Student: What surface does this nanobody cover on its target, a HigA family addiction module antidote protein from Synechococcales?

Target: MKTPELRDPATPGEGLDEEFLKPLGISAYKLCSETGLGQTQVGEIIKGRRRIADETDAALCKYLGLSRAYWRRMQISYDQRKKARKLRAIEDNIIPCAGPNLRKTKHELVGC

Starting nanobody: EVQLVESGGGLVQAGGSLRLSCVASGIDIEDSAMAWYRQPPGNERDWVATILRRKEYYADSVKGRFTVSRDNAKNTLYLQMNSLEPEDTATYYCWDFNNRIWGQGTLVTVSS

A model of the two together, with the target as the first chain:
Amino acid sequence: MKTPELRDPATPGEGLDEEFLKPLGISAYKLCSETGLGQTQVGEIIKGRRRIADETDAALCKYLGLSRAYWRRMQISYDQRKKARKLRAIEDNIIPCAGPNLRKTKHELVGC
Amino acid sequence: EVQLVESGGGLVQAGGSLRLSCVASGIDIEDSAMAWYRQPPGNERDWVATILRRKEYYADSVKGRFTVSRDNAKNTLYLQMNSLEPEDTATYYCWDFNNRIWGQGTLVTVSS
């Protein structure tokens, strides 16, 4: 068994609900009334049915004392985890470009 | 690099008091979301207290006995623990929501 605090939540909405709303006793109603977010919008985010837009991220971050883009970064982490096998398969078929300053000889190695 | 270092743990008799410190480096903790968690021996990590800007939140089991605070000048989060009970025995961890990092923990042992 694990808690949300020990690893990344399954979705950003789970993180909002399990790490902030539930422990702090903040109802979805109170959150909406104090941030101006829609109740349907917040409910769908909590259930993992709606992505967090930049405007919503800004409101939540201000309200909860978080740095801008906190929820957007969590959303990216979720997307990456969900597609991890597919993404690894893509990477496995690509040879890295030669990096800057990397040279075999003066004129033979080209960066992208 | 962001780093959290807890201190102030130790052995104390039931009814006693301790103050835990969490010194943060690499971030400014003013107004940021931070929390204390604890892990009793052989158990999962439990939420203890959260501070959002200047609003404090507590688990029911510690309300009235514990106080979370921060000193912006020292970039330090505190947990004042009064009326300690044997059930408060745990390793206490500082948590930074923004960077999603733990400190190393400080052990509190409360004897009867």

Tutor: A patch of helices and loops including target L6, E19, F20, P23, L24 and the stretch from L64 to M74. Numbering is sequential along each chain, not an antibody scheme. Every structure and effect on binding here is a computational prediction, not a measurement.

Student: In CDR3, binder N98 rests against target L66 and S67 and hydrogen-bonds to the S67 backbone. N98E: good idea or bad idea?

Tutor: Good idea: predicted affinity rises, making this the current lead. Glutamate keeps that bond, adds another to S67 and forms a salt bridge with target R73. Its reach and charge probably outweigh the loss of a backbone bond between binder A33 and target G65.

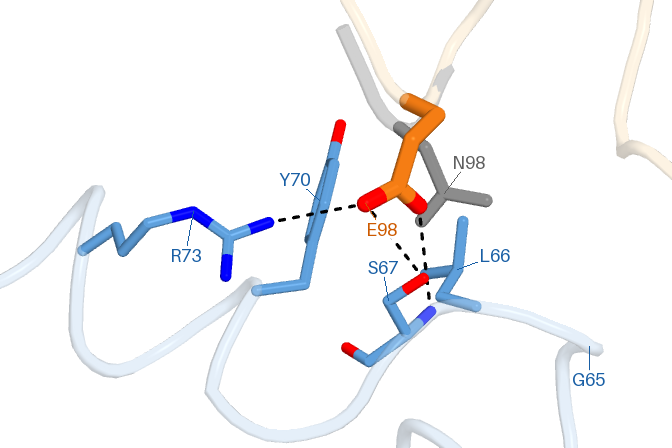
N98E near target S67 and R73, with the old side chain gray, the new one orange and target residues blue. Each close-up shows one of several predicted models, with close polar atoms joined by dashes; only those that persist from model to model count as bonds in the text.

Student: Binder E98 holds those partners, while its neighbor F97 touches target F20 and bonds through its backbone to target Y70. Should I worry about F97L/E98Y?

Tutor: Yes, predicted binding worsens sharply, with no reliable pose. Losing either the ring at 97 or the charge at 98 could be responsible.

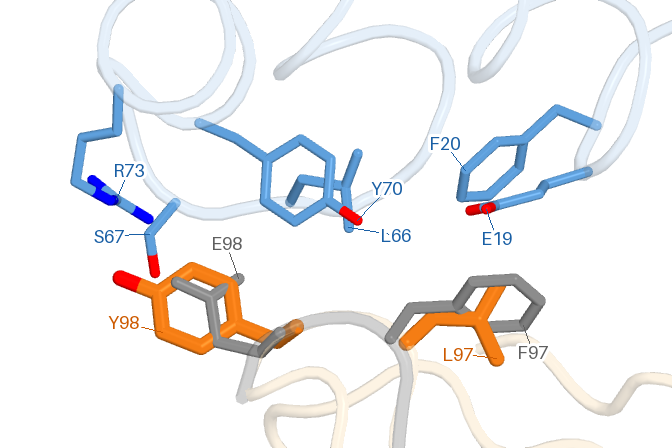
F97L/E98Y laid onto the earlier pose, near target F20, S67 and R73.

Student: In CDR2, binder T50 touches target L24. True or false: T50F weakens binding.

Tutor: True, it is predicted to weaken. The ring reaches target F20 as well as L24, but may be too bulky here.

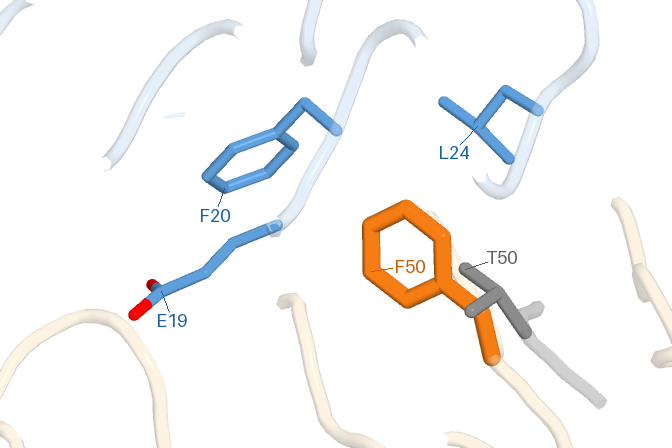
T50F near target F20 and L24.

Student: Binder Y57, also in CDR2, lies against target L24. Is Y57F a good or bad idea?

Tutor: Neither, really. Computed binding holds steady, and the current lead stays. Phenylalanine still meets L24, so the hydroxyl seems dispensable.

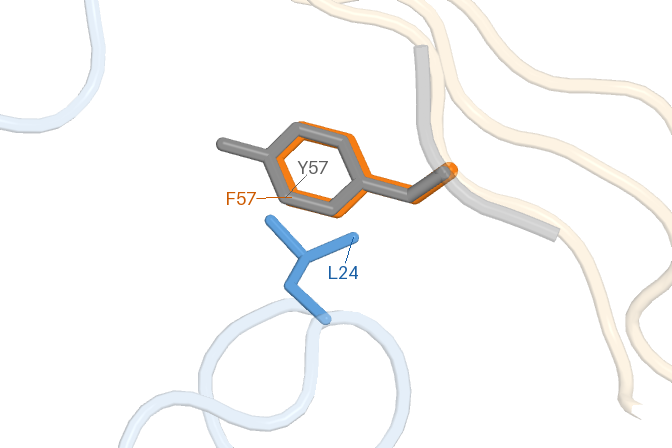
Y57F beside target L24.

Student: Might Y57D, at that same L24 contact, wreck binding?

Tutor: Yes, predicted binding falls steeply, and no pose is trustworthy. A short, charged side chain is probably poor cover for leucine.

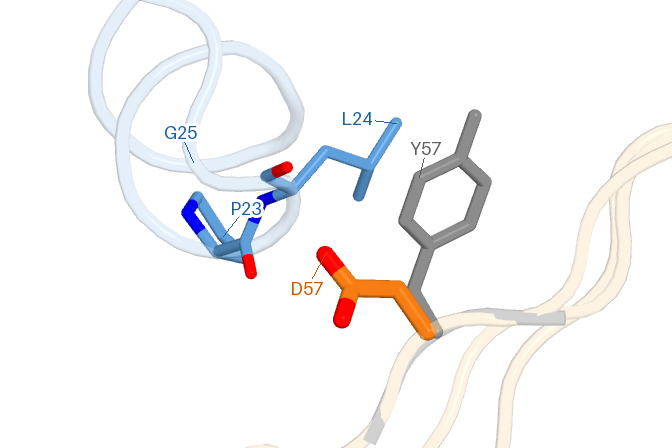
Y57D laid onto the earlier pose, near target P23 and L24.

Student: In CDR3, binder R100 forms a salt bridge with target E19 and a hydrogen bond with Y70. True or false: R100I weakens binding.

Tutor: True, drastically so in the prediction, which finds no convincing pose. Isoleucine's side chain can supply neither interaction, the likely cause.

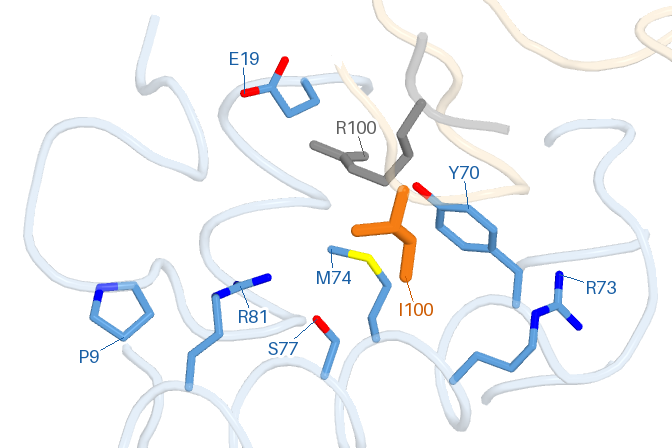
R100I near target E19, Y70 and M74.

Student: In CDR1, binder A33 only grazes target L64, G65 and L66. A33Y: good or bad?

Tutor: Bad; predicted binding drops. Tyrosine contacts target F20 and L24 and bonds to the E19 backbone, but the nanobody shifts, pulling its T50 off target L24 and its Y93 off target P4. The ring probably needs too much room.

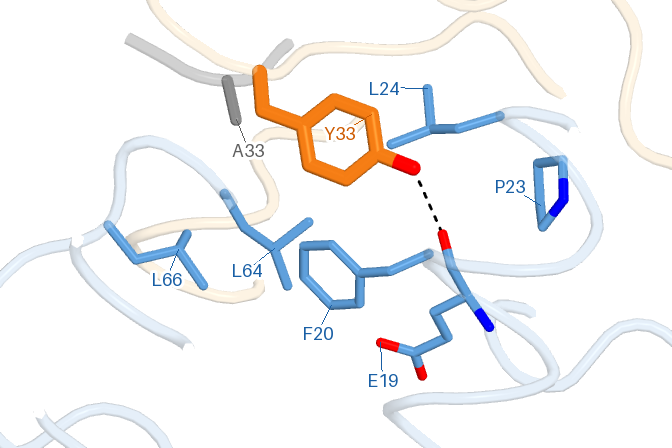
A33Y near target E19, F20 and L24.

Student: With binder A33 skimming that loop and Y57 on target L24, should A33V/Y57N worry me?

Tutor: Yes, binding is predicted to worsen. Valine reaches target F20 and L66, while asparagine touches P23 and L24 and bonds to the P23 backbone. These gains don't explain the decline, and neither replacement can be singled out.

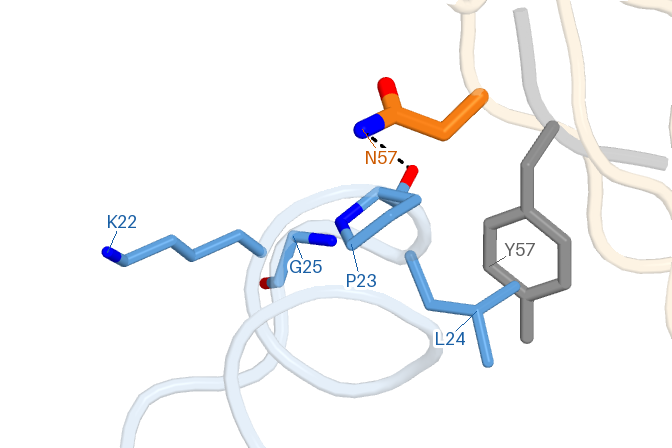
Y57N near target P23 and L24.

Student: Binder Y57 covers target L24, and W95 in CDR3 meets target L6. True or false: Y57D/W95F weakens binding.

Tutor: True, it is predicted to be far weaker, without a dependable pose. Y57D did that alone, so we learn little about W95F.

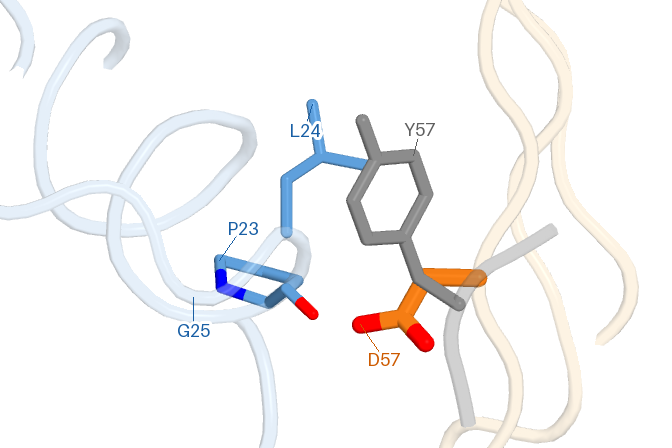
Y57D near target P23, L24 and G25.

Student: Back to binder R100, partner of target E19 and Y70. Is R100K a good or bad idea?

Tutor: Bad; computed binding plunges and the pose is uncertain. Charge alone seems insufficient. Arginine's longer reach and broad, hydrogen-bonding tip may let it engage both partners.

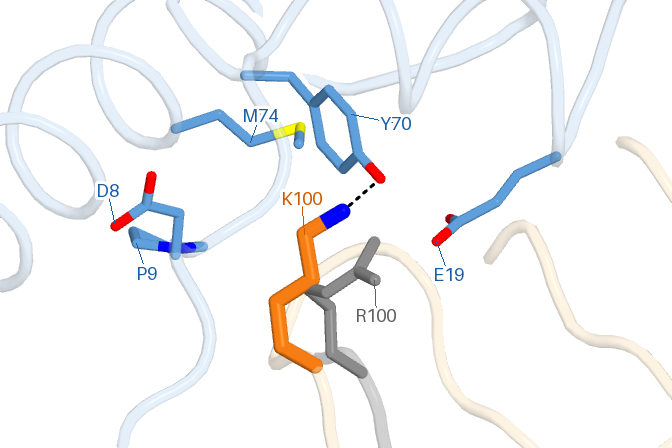
R100K near target E19 and Y70.

Student: Binder F97 engages target F20 and Y70, and R100 engages E19 and Y70. Could F97S/R100L ruin things?

Tutor: Yes, predicted binding is much worse, with no credible pose. That fits the other losses of arginine, though removing the ring may contribute too.

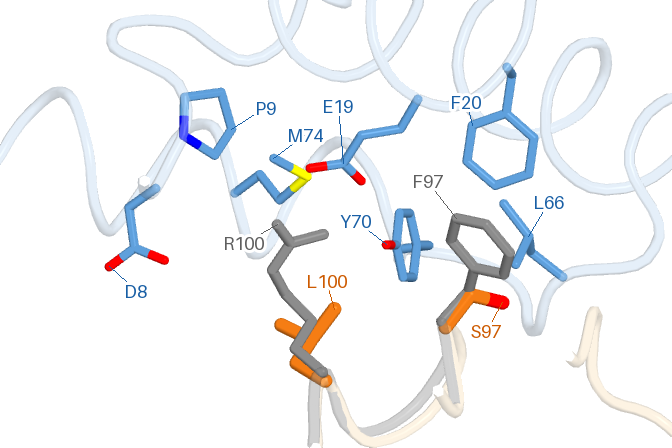
F97S/R100L laid onto the earlier pose, near target E19, F20 and Y70.

Student: In CDR2, binder L52 touches target L64, and Y57 touches L24. True or false: L52W/Y57V weakens binding.

Tutor: False; predicted binding barely shifts, so the current lead stands. Tryptophan spans both leucines and bonds to the L64 backbone, and valine keeps the L24 contact, while binder T50 loses it. Gains and losses may cancel.

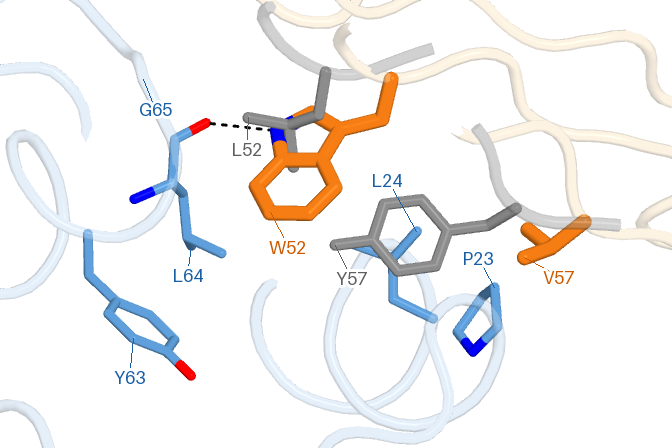
L52W/Y57V near target L24 and L64.

Student: And Y57E, replacing the binder's ring on target L24: good or bad?

Tutor: Bad; predicted binding drops, though less than with aspartate. Glutamate still touches L24. Perhaps its longer chain offers some nonpolar surface and holds the charge farther away.

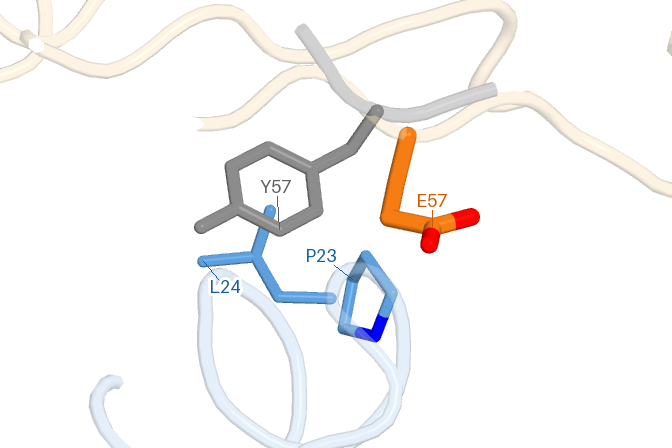
Y57E near target P23 and L24.

Student: Binder D28 in CDR1 has no consistent target partner, and L52 touches target L64. Should I fear D28T/L52M?

Tutor: No, it is expected to enhance binding and becomes the current lead. Methionine reaches both target L24 and L64, while threonine stays unengaged. A flexible hydrophobic link is a plausible reason, but removing D28's charge could also matter.

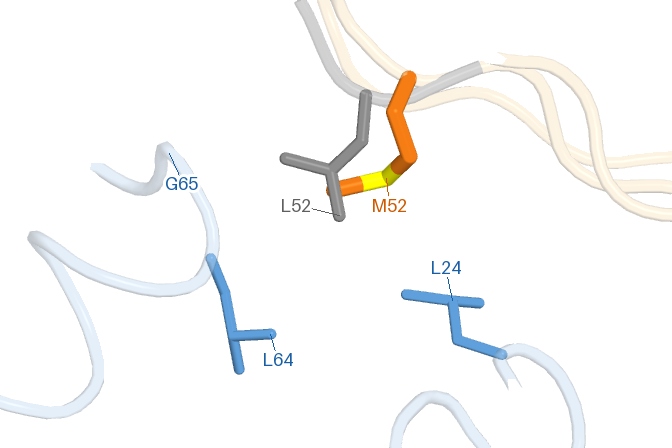
L52M near target L24 and L64.

Student: Binder F97 now lies against target E19 and F20, with its backbone bonded to Y70. True or false: F97Y weakens binding.

Tutor: True, it is predicted to weaken. Tyrosine keeps F20 and the Y70 bond but loses E19. The added hydroxyl may fit poorly in this largely nonpolar spot.

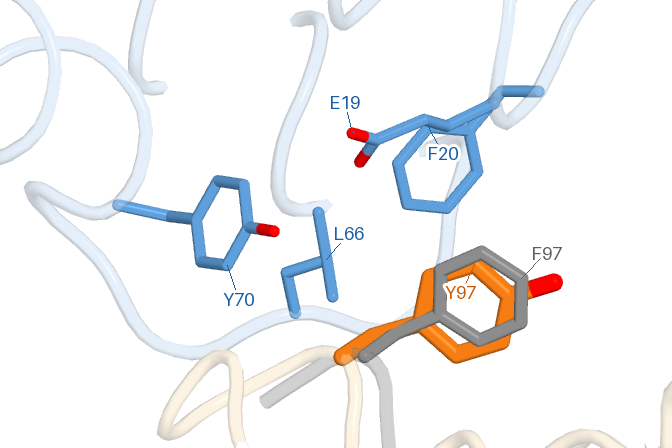
F97Y near target E19, F20 and Y70.

Student: Binder A33 now lacks any lasting target contact. A33P: good or bad?

Tutor: Good; predicted affinity rises, and this becomes the current lead. Proline nestles against target F20 and L66, probably filling space without tyrosine's bulk, and it may stiffen CDR1. Valine reached the same residues, but its accompanying Y57N clouds the comparison.

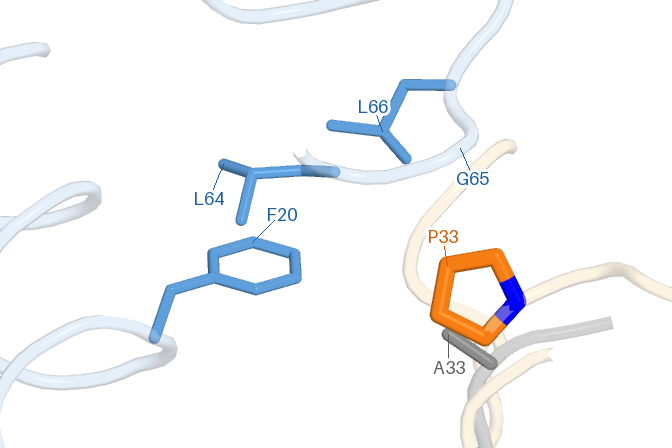
A33P near target F20 and L66.

Student: Binder K55 in CDR2 has no regular partner, and F97 still meets target E19, F20 and Y70. Is K55R/F97Y cause for worry?

Tutor: Yes, predicted binding worsens greatly. Arginine bonds to the target Y63 backbone and touches G65. Tyrosine keeps E19 and F20 but loses the Y70 bond. The pose shifts, taking binder T50 off target L24 and binder M52 off both L24 and L64. F97Y was already unfavorable, but K55R's share is unclear.

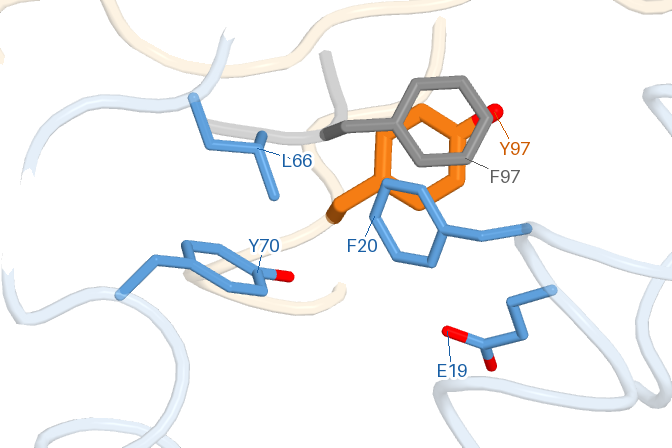
F97Y near target F20, L66 and Y70.

Student: Which design comes out best?

Tutor: The one carrying D28T/A33P/L52M/N98E. It is predicted to bind far better than the start, though its modelled interface is only moderately certain.

Final nanobody: EVQLVESGGGLVQAGGSLRLSCVASGITIEDSPMAWYRQPPGNERDWVATIMRRKEYYADSVKGRFTVSRDNAKNTLYLQMNSLEPEDTATYYCWDFENRIWGQGTLVTVSS

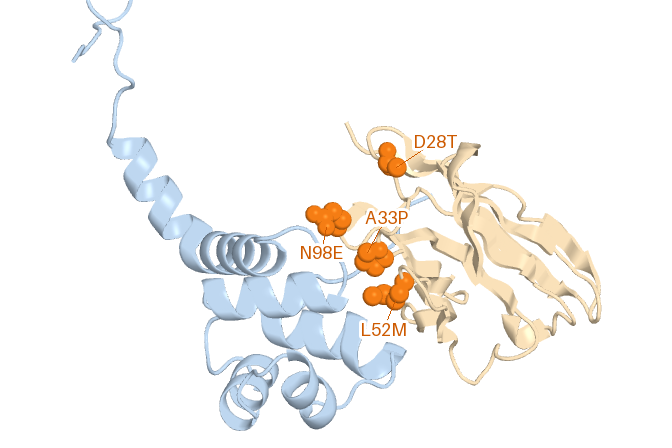
The whole final complex, with the target pale blue, the binder pale orange and side chains that differ from the start as orange spheres.

Student: So what does this target want from a binder?

Tutor: The predictions favor two charged anchors in CDR3 beside a snug hydrophobic patch. The anchors are glutamate at binder 98, for target S67 and R73, and arginine at 100, for target E19 and Y70.

For the patch, they favor phenylalanine at 97 and compact proline at 33 against target F20, with small threonine at 50 and tyrosine or phenylalanine at 57 against target L24. Methionine at 52 spans target L24 and L64, though its benefit appears only together with D28T. Binder framework residues R45, W47, Y93 and W102 add contacts to target P4, L6 and P23, but their importance is untested.

The predictions argue against large rings at 33 or 50, acids at 57, tyrosine at 97 and giving up arginine at 100, even for lysine. Extra contacts alone do not ensure better predicted binding, especially when they displace existing ones.